# Antibody Fv designs against a Haloarculaceae beta-lactamase

Target, beta-lactamase from Haloarculaceae: MTLATVATDWEHDRRGVPADEVDDVPDDATTWACLGRTNENDVPTAITIYNANGDGGYVTVAVDNDLEGVEEYNNIGAAAVGAMDLMDEYGASE

Starting Fv, numbered sequentially along each chain: VH: QVHLQQSGAELMKPGASVKISCKATGYNLAENYVEWVKQRPGHGLEWLGEILPLLGIVHYNEKFKGKATFTTDTSSNTAYMQLSSLTSEDSAVYYCSRENNGIPGDYWGQGTSVTVSS VL: DIVMTQATPSIPVTPGESVSISCRSNKSLLYGKKHNFLYWFLQRPGQSPRLLIFRASNRDSGVPDRFSGSGSGTAFTLRISRVEAADVGIYFCLQDLEYPLTFGAGTKLELK

Structure prediction before any mutation:
């Protein structure tokens, strides 16, 4: 079933890992959005978008609580697009 | 230059529905959360929920789930809140506000008064 | 839900005085090493709320430096030095650490 807010199998969380606990994300960055899902094997994936004071953004993906990568973007809109690409990549295999 | 313009006051009958608009100028509505807040005399400020259009995120305060529905029209840079099955408890001033850069309420609309007459 | 308590509903002041407004939460608002998700708003009579302080201690753009925020964890203070007539209104604290976002009941500042 698809509703406007849950058209994907991702759920919004208010907070992700604080930026000052993530390597390669500026310590003063703040969480803009945190999206999570759990696959059929109970393995959690979290995609977190950080706003880096001004125009920049960072997107992290963690699988089973292990950081898989950090991507930097020139602005929060670009970071949002990058996060949507990661949701597609890490989303339901079907 | 950021501005949130809400639709005008509404006088409504019990059982009706009302849709309040919140038009944003000076920024891209799709990239920012829109917060909805209710204010009744003696009840302070109550957060109704939020919407982030670009990612399709909508979160309702459980107290108002089923009462309030949030939508946006990104082509007109406008957010909407619909209140259903109106009762006297819904008589209030309703605000939209922006969350930008992780900071809620950096700009607020002027408020929309909804009065539900008996 | 996180409960925000402003124990003092009203504070009468004389222009030129300094005043402190308290806000407490039933859960720590400190997230990570230094982020307190606590905000202060002023609602002047007949107006919308206006952001004064974000993340406990940072003034929003255009807010005079006679407004300052302090505190961490569960206890927070808004200080207003040299109160002016334009400062009358209701001051609210807000937390956005967790859903649902919750406001304190407000503290009304009024001139004697």
């Amino acid at each position: 079933m698809t509703l406007a807010t849950v058209a994907t199998d991702w759920e919004h969380d208010r907070r992700g890992v604080p930026a000052d606990e993530v390597d390669d994300v500026p310590d003063d960055a703040t969480t803009w959005a945190c999206l999570g899902r759990t696959n059929e094997n109970d393995v959690p994936t979290a995609i977190t978008i950080y706003n880096a004071n001004g125009d920049g953004g960072y997107v992290t993906v963690a699988v089973d609580n292990d950081l898989e990568g950090v991507e930097e973007y020139n602005n929060i809109g670009a970071a949002a697009v990058g996060a949507m690409d990661l949701m597609d990549e890490y989303g339901a295999s079907e | 230059q950021v501005h949130l313009q809400q639709s005008g006051a509404e006088l409504m009958k019990p059982g009706a529905s009302v849709k309040i608009s919140c038009k944003a100028t000076g920024y891209n509505l799709a990239e920012n959360y829109v917060e909805w807040v209710k204010q009744r005399p003696g009840h302070g400020l109550e957060w109704l929920g939020e919407i982030l259009p670009l990612l399709g995120i909508v979160h309702y305060n459980e107290k108002f789930k089923g009462k309030a529905t949030f939508t946006t029209d990104t082509s007109s840079n406008t957010a909407y809140m619909q209140l259903s099955s109106l009762t006297s408890e819904d008589s209030a001033v309703y605000y939209c506000s922006r969350e930008n850069n992780g900071i809620p309420g950096d700009y607020w609309g002027q408020g929309t008064s909804v009065t539900v007459s008996s | 839900d996180i409960v925000m308590t402003q124990a003092t509903p009203s504070i009468p002041v004389t222009p030129g005085e300094s005043v402190s407004i308290s806000c407490r939460s039933n859960k720590s608002l400190l997230y990570g090493k230094k982020h307190n998700f606590l905000y202060w708003f002023l609602q002047r009579p007949g107006q919308s709320p206006r952001l004064l302080i974000f993340r406990a201690s940072n003034r929003d753009s255009g807010v005079p430096d006679r407004f300052s925020g302090s505190g961490s964890g569960t206890a927070f203070t808004l200080r207003i030095s040299r109160v002016e007539a334009a400062d009358v209104g209701i001051y609210f604290c807000l937390q956005d650490l967790e859903y649902p976002l919750t406001f304190g009941a407000g503290t009304k500042l009024e001139l004697k």

All structures were computed rather than measured, so every effect on binding is a prediction.

## Design 1: heavy Val34Thr + heavy Gly56Gln + light Phe37Leu

Heavy Val34 had no steady contact, heavy Gly56 grazed target Ala4 and Val6, and light Phe37 lay against target Arg15. The mutations were predicted to be beneficial, and this design became the reference. Gln56 packed against target Ala4, Leu37 kept the Arg15 contact, and Thr34 stayed uninvolved. Light Tyr31 gained a hydrogen bond to target Thr31, and light Tyr99 reached target Asp13. These additions may have helped, though no mutation was isolated.

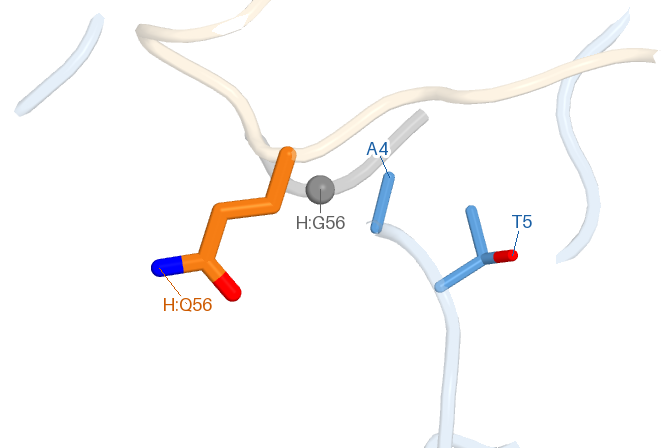
Heavy Gly56Gln near target Ala4 and Thr5, with the old side chain gray, the new orange and the target blue. In every panel, a dashed line is a polar contact in that particular model; the text follows the consensus of the predictions, so the two can differ.

## Design 2: heavy His59Tyr + light Leu97Gln + light Tyr99Asp

Heavy His59 touched target His12, and light Leu97 brushed target Arg14 and Arg15. Light Tyr99 covered target His12, Asp13 and Arg14, hydrogen-bonding to the histidine. The combination was predicted to be neutral and was not kept. Both His12 contacts disappeared, but new salt bridges, from Asp99 to target Arg14 and light Lys34 to target Asp20, perhaps compensated.

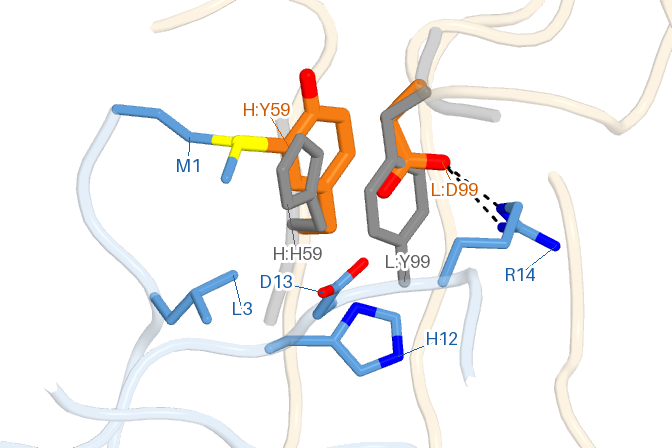
Light Tyr99Asp and heavy His59Tyr near target His12, Asp13 and Arg14.

## Design 3: heavy Tyr33Val + light Gly32Met + light Tyr99Trp

Heavy Tyr33 hydrogen-bonded to the target Trp32 backbone, light Gly32 skimmed the target loop around Asp20, and light Tyr99 covered target His12 through Arg14. The design was far inferior by the score. It could not be placed reliably on the target, so no contacts explained the loss.

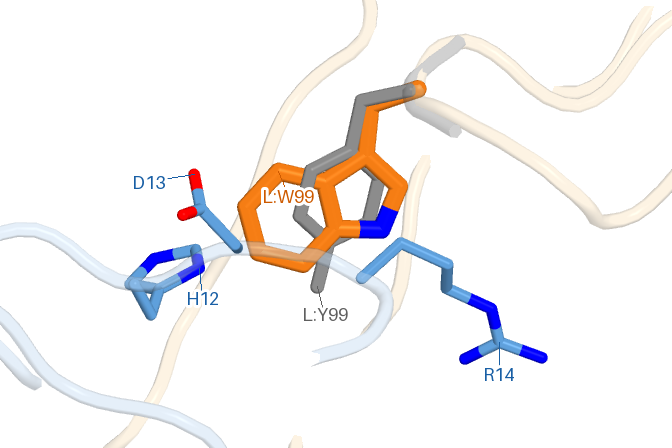
Light Tyr99Trp laid onto the reference pose, near target His12, Asp13 and Arg14.

## Design 4: heavy Tyr33Phe + heavy Leu52Met + light Arg55Thr

Heavy Tyr33 and Leu52 both engaged target Trp32, while light Arg55 sat near the like-charged target Arg15. The modelled interaction got weaker. Phe33 touched target His12 but lacked the hydroxyl for the backbone bond. Met52 still met target Trp32, whereas heavy Leu54 and Leu55 lost it. These losses probably outweighed any relief of charge repulsion.

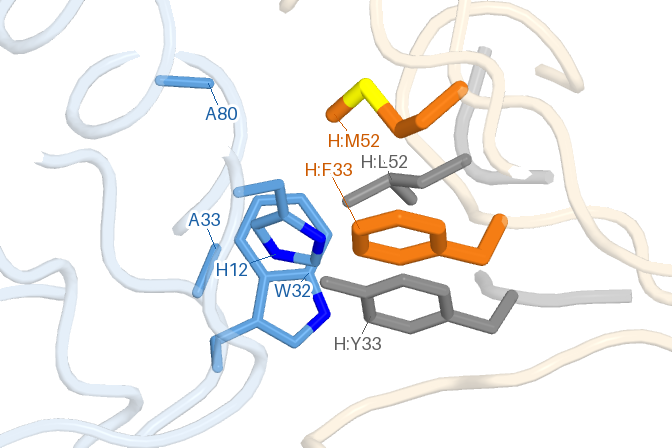
Heavy Tyr33Phe and Leu52Met near target His12 and Trp32.

## Design 5: heavy Tyr33Trp + heavy Leu55Tyr + heavy Asn101Leu

Heavy Tyr33 held the target Trp32 backbone, heavy Leu55 nestled among target Trp32, Ile49, Ala80 and Met84, and heavy Asn101 hydrogen-bonded to target Thr30 and Asn53. The mutations were predicted to be severely damaging. No trustworthy pose emerged, leaving crowding by the larger rings only a guess.

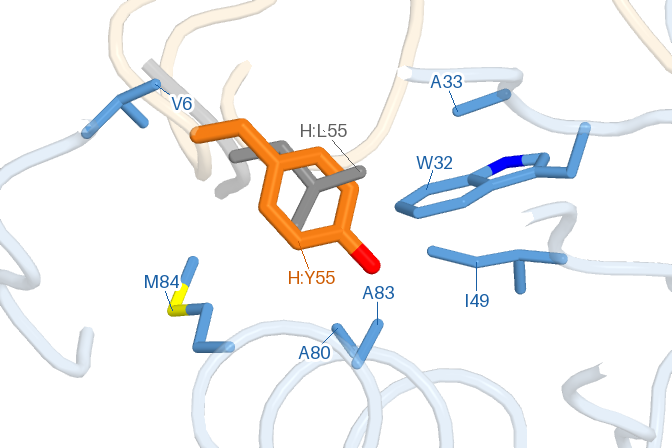
Heavy Leu55Tyr near target Trp32, Ile49, Ala80 and Met84.

## Design 6: heavy Asn101Ser + light Tyr31Glu + light Leu37Met

Heavy Asn101 bonded to target Thr30 and Asn53, light Tyr31 lay along target Arg15, Gly16 and Pro18, and light Leu37 touched that arginine. The changes were predicted to be tolerated, without gain, and the reference stood. Ser101 and Met37 made only glancing contacts. Glu31 kept the hydrogen bond to target Thr31 and formed a salt bridge with target Arg15, possibly offsetting lost packing.

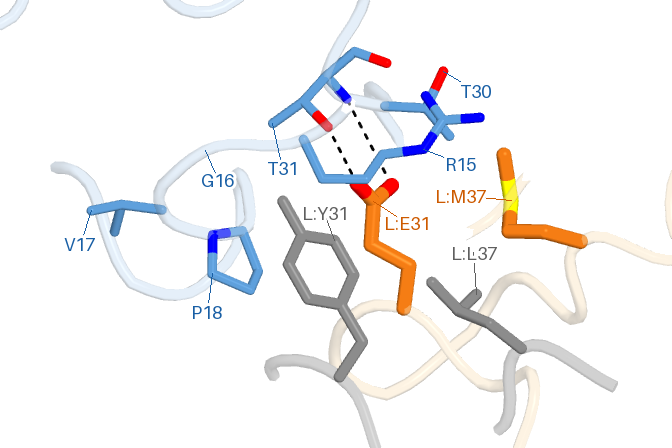
Light Tyr31Glu and Leu37Met near target Arg15, Pro18 and Thr31.

## Design 7: light Lys33Asn + light Leu37Glu + light Tyr99Asn

Light Lys33 rested against target Asp20, light Leu37 against target Arg15, and light Tyr99 against target His12 through Arg14. This set was predicted to destabilize the complex. Glu37 paired with target Arg15 and Asn99 hydrogen-bonded to target Arg14, but that apparently did not repay the lost packing at target His12, Asp13 and Asp20.

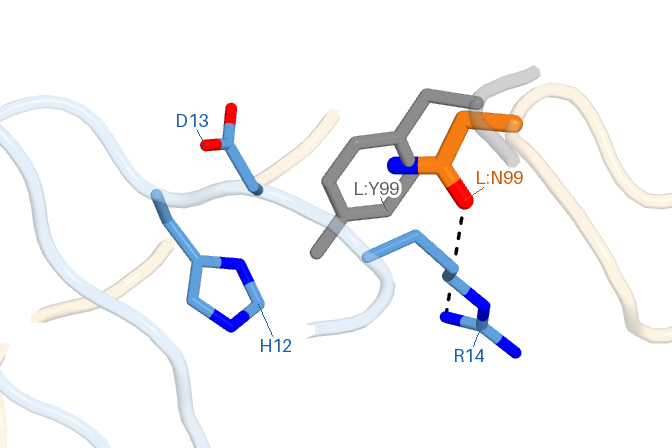
Light Tyr99Asn near target His12, Asp13 and Arg14.

## Design 8: heavy Tyr33Arg + heavy Leu52Ile + light Glu98Gln

Heavy Tyr33 and Leu52 contacted target Trp32, and light Glu98 grazed target Arg14. The design was level by the score and was not adopted. Arg33 preserved the backbone hydrogen bond and Ile52 the packing, which may explain the tolerance despite a positive charge near target Arg14. That arginine exchanged a salt bridge with heavy Glu99 for one with heavy Glu35.

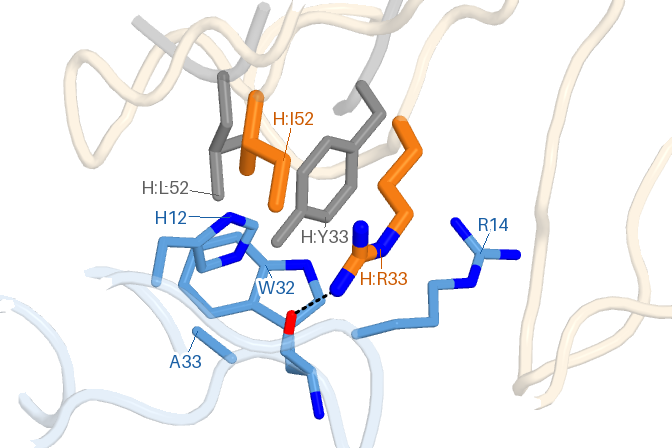
Heavy Tyr33Arg and Leu52Ile near target Arg14 and Trp32.

## Design 9: light Lys34Arg + light Leu37Phe + light Tyr99Leu

Light Lys34 had no steady partner, light Leu37 met target Arg15, and light Tyr99 spanned target His12 through Arg14. The mutations were predicted to be deleterious. Arg34 formed a salt bridge with target Asp20 and Phe37 kept its predecessor's contact, but Leu99 retained only target Arg14. Losing the tyrosine's reach and some light Asp96 contacts plausibly cost more than the bridge supplied.

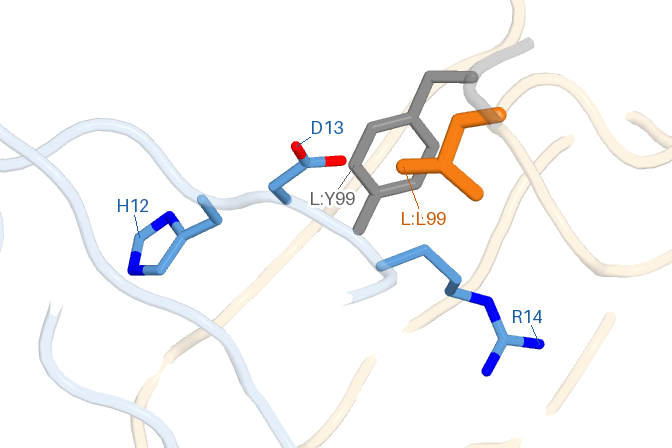
Light Tyr99Leu near target His12, Asp13 and Arg14.

## Design 10: light Gly32Asn + light Leu37Phe + light Asp96Asn

Light Gly32 brushed target Pro18, Asp20 and Glu21, light Leu37 touched target Arg15, and light Asp96 formed salt bridges with target Arg14 and Arg15. The modelled interaction got much weaker. Asn32 hydrogen-bonded to target Glu21 and Asn96 to target Arg14, but the neutral amide at 96 could not sustain the salt bridges, the likeliest cause.

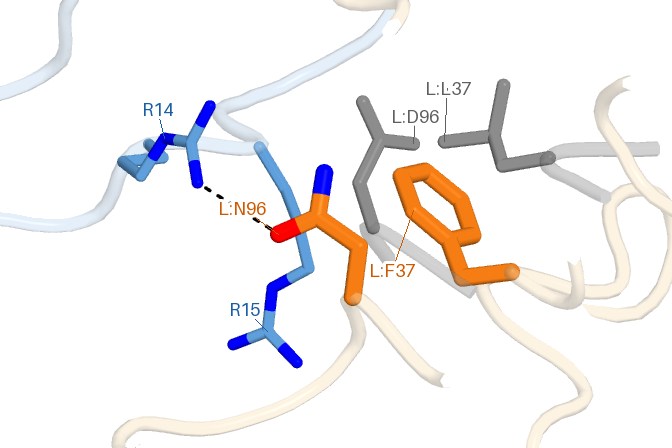
Light Asp96Asn and Leu37Phe near target Arg14 and Arg15.

## Design 11: heavy Leu52Ile + heavy Leu54Trp + heavy Gln56Thr

Both heavy leucines lay against target Trp32, Leu54 also met target Ala80, and heavy Gln56 touched target Ala4. The design was inferior by the score. Trp54 spread over target Met1, Leu3, Trp32 and Gly77, while Thr56 scarcely reached target Ala4. Since Ile52 had appeared in a neutral design, the other mutations seemed likelier causes.

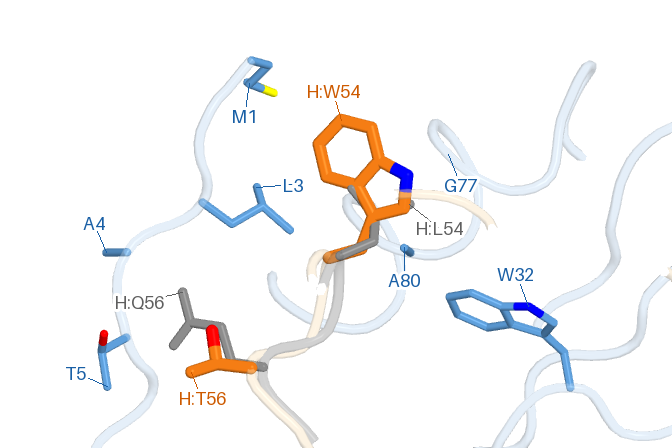
Heavy Leu54Trp and Gln56Thr near target Leu3, Ala4 and Trp32.

## Design 12: heavy Leu54Tyr + light Tyr31Glu + light Leu37Lys

Heavy Leu54 contacted target Trp32 and Ala80, while light Tyr31 and Leu37 both leaned on target Arg15. The combination was predicted to be damaging. Tyr54 kept only target Ala80, and Lys37 left the arginine. Glu31 touched target Pro18 and Thr31 but made no salt bridge this time, so the lost packing may have gone uncompensated.

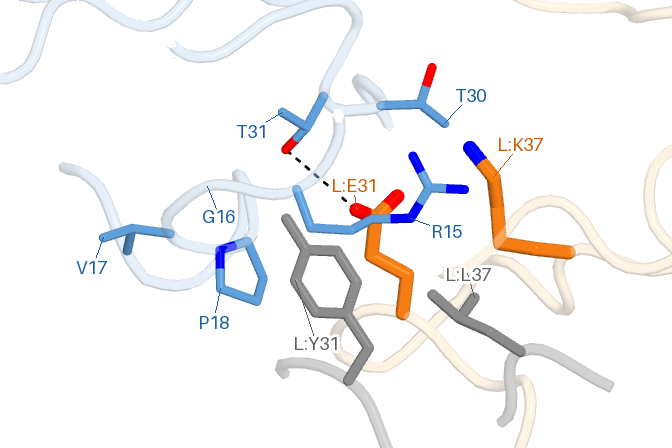
Light Tyr31Glu and Leu37Lys near target Arg15, Pro18 and Thr31.

## Design 13: heavy Glu99Leu + heavy Asn101Asp + light Arg55Glu

Heavy Glu99 formed a salt bridge with target Arg14, heavy Asn101 bonded to target Thr30 and Asn53, and light Arg55 sat near target Arg15. The design was far superior by the score and became the reference. Leu99 packed against target Arg14, which retained heavy Glu50 and light Asp96 as acidic partners. Asp101 made only faint contacts and Glu55 no steady ones, while heavy His59 gained a bond to the target His12 backbone. Reduced repulsion and new packing may both have contributed.

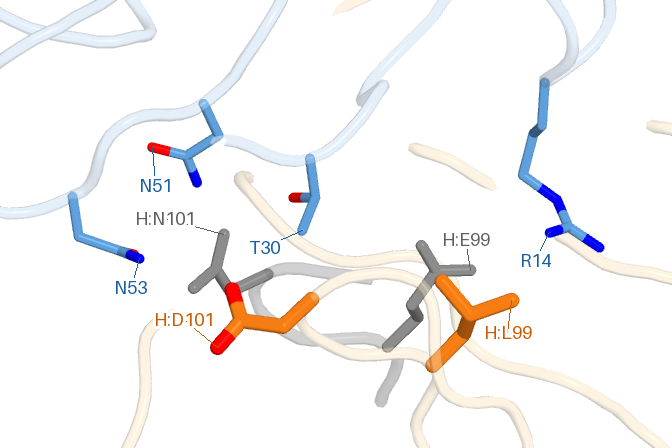
Heavy Asn101Asp and Glu99Leu near target Arg14, Thr30 and Asn53.

## Design 14: heavy Asp101Asn + light His35Asn + light Tyr99Leu

Heavy Asp101 grazed target Thr30 and Asn53, light His35 touched target Pro18 and hydrogen-bonded to target Asp20, and light Tyr99 rested on target Asp13. The mutations were predicted to destabilize the complex greatly. Asn101 met target Asn53, but Asn35 disengaged and light Leu99 hardly reached the target. Those light-chain losses could account for the result, although the lost charge at heavy 101 might also have mattered.

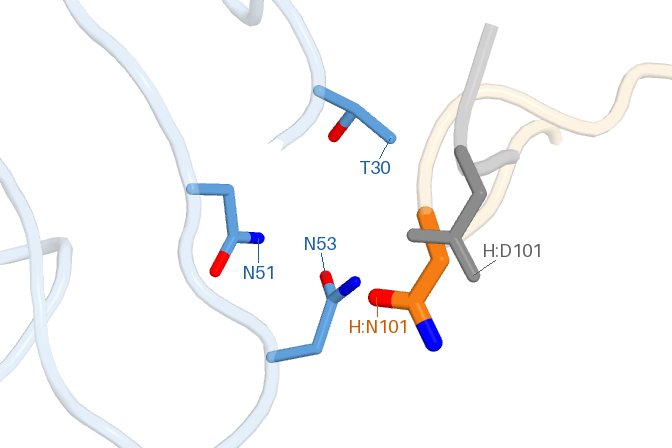
Heavy Asp101Asn near target Thr30, Asn51 and Asn53.

## Design 15: heavy Tyr33Ile + heavy Leu54Tyr + light Asp96Glu

Heavy Tyr33 hydrogen-bonded to target His12 and Trp32, heavy Leu54 touched target Leu3 and Trp32, and light Asp96 bridged target Arg14 and Arg15. The set was predicted to be strongly deleterious. Glu96 kept both salt bridges and Tyr54 reached the target helix around Gly77, but Ile33 lost the hydrogen bonds, probably the main cost.

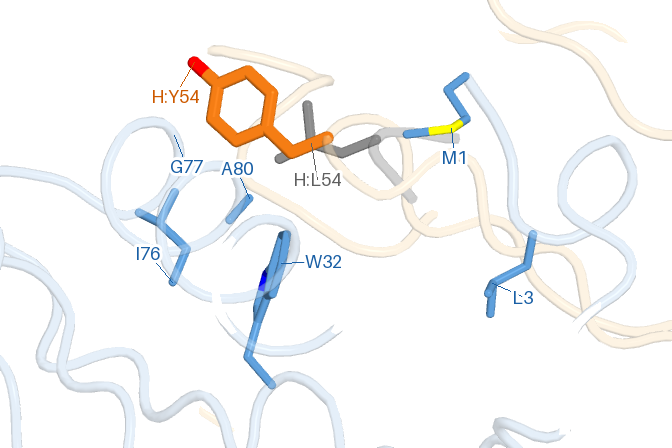
Heavy Leu54Tyr near target Trp32, Ile76, Gly77 and Ala80.

## The resulting design and what the predictions favor

Design 13 was best overall, far superior to the start by the score. It carried heavy Val34Thr + Gly56Gln + Glu99Leu + Asn101Asp and light Phe37Leu + Arg55Glu.

Final sequence: VH: QVHLQQSGAELMKPGASVKISCKATGYNLAENYTEWVKQRPGHGLEWLGEILPLLQIVHYNEKFKGKATFTTDTSSNTAYMQLSSLTSEDSAVYYCSRLNDGIPGDYWGQGTSVTVSS VL: DIVMTQATPSIPVTPGESVSISCRSNKSLLYGKKHNLLYWFLQRPGQSPRLLIFEASNRDSGVPDRFSGSGSGTAFTLRISRVEAADVGIYFCLQDLEYPLTFGAGTKLELK

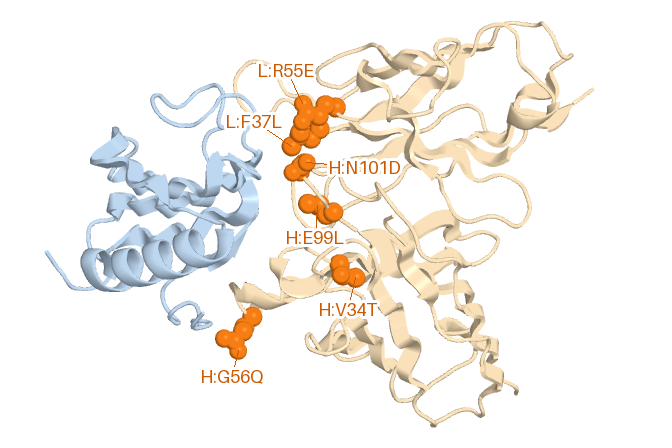
The final complex, with the target pale blue, the binder pale orange and side chains differing from the start as orange spheres.

Because mutations came in groups, preferences at single positions are inferences. Around target Arg14 and Arg15, the predictions favor acids at light 96 and heavy 50, leucine packing at heavy 99 and light 37, and no positive charge at light 55. At target Trp32, they favor a long hydrogen-bond donor such as tyrosine at heavy 33, with aliphatic side chains at heavy 52, 54 and 55. They also favor keeping heavy His59 and light Tyr99 beside target His12 and Asp13, and light Tyr31 and His35 along the target loop around Pro18.

The predictions argue against neutralizing light Asp96, putting large rings at heavy 54 or 55, or replacing light Tyr99 with a smaller uncharged residue. Designs that traded established packing for a new salt bridge at best broke even.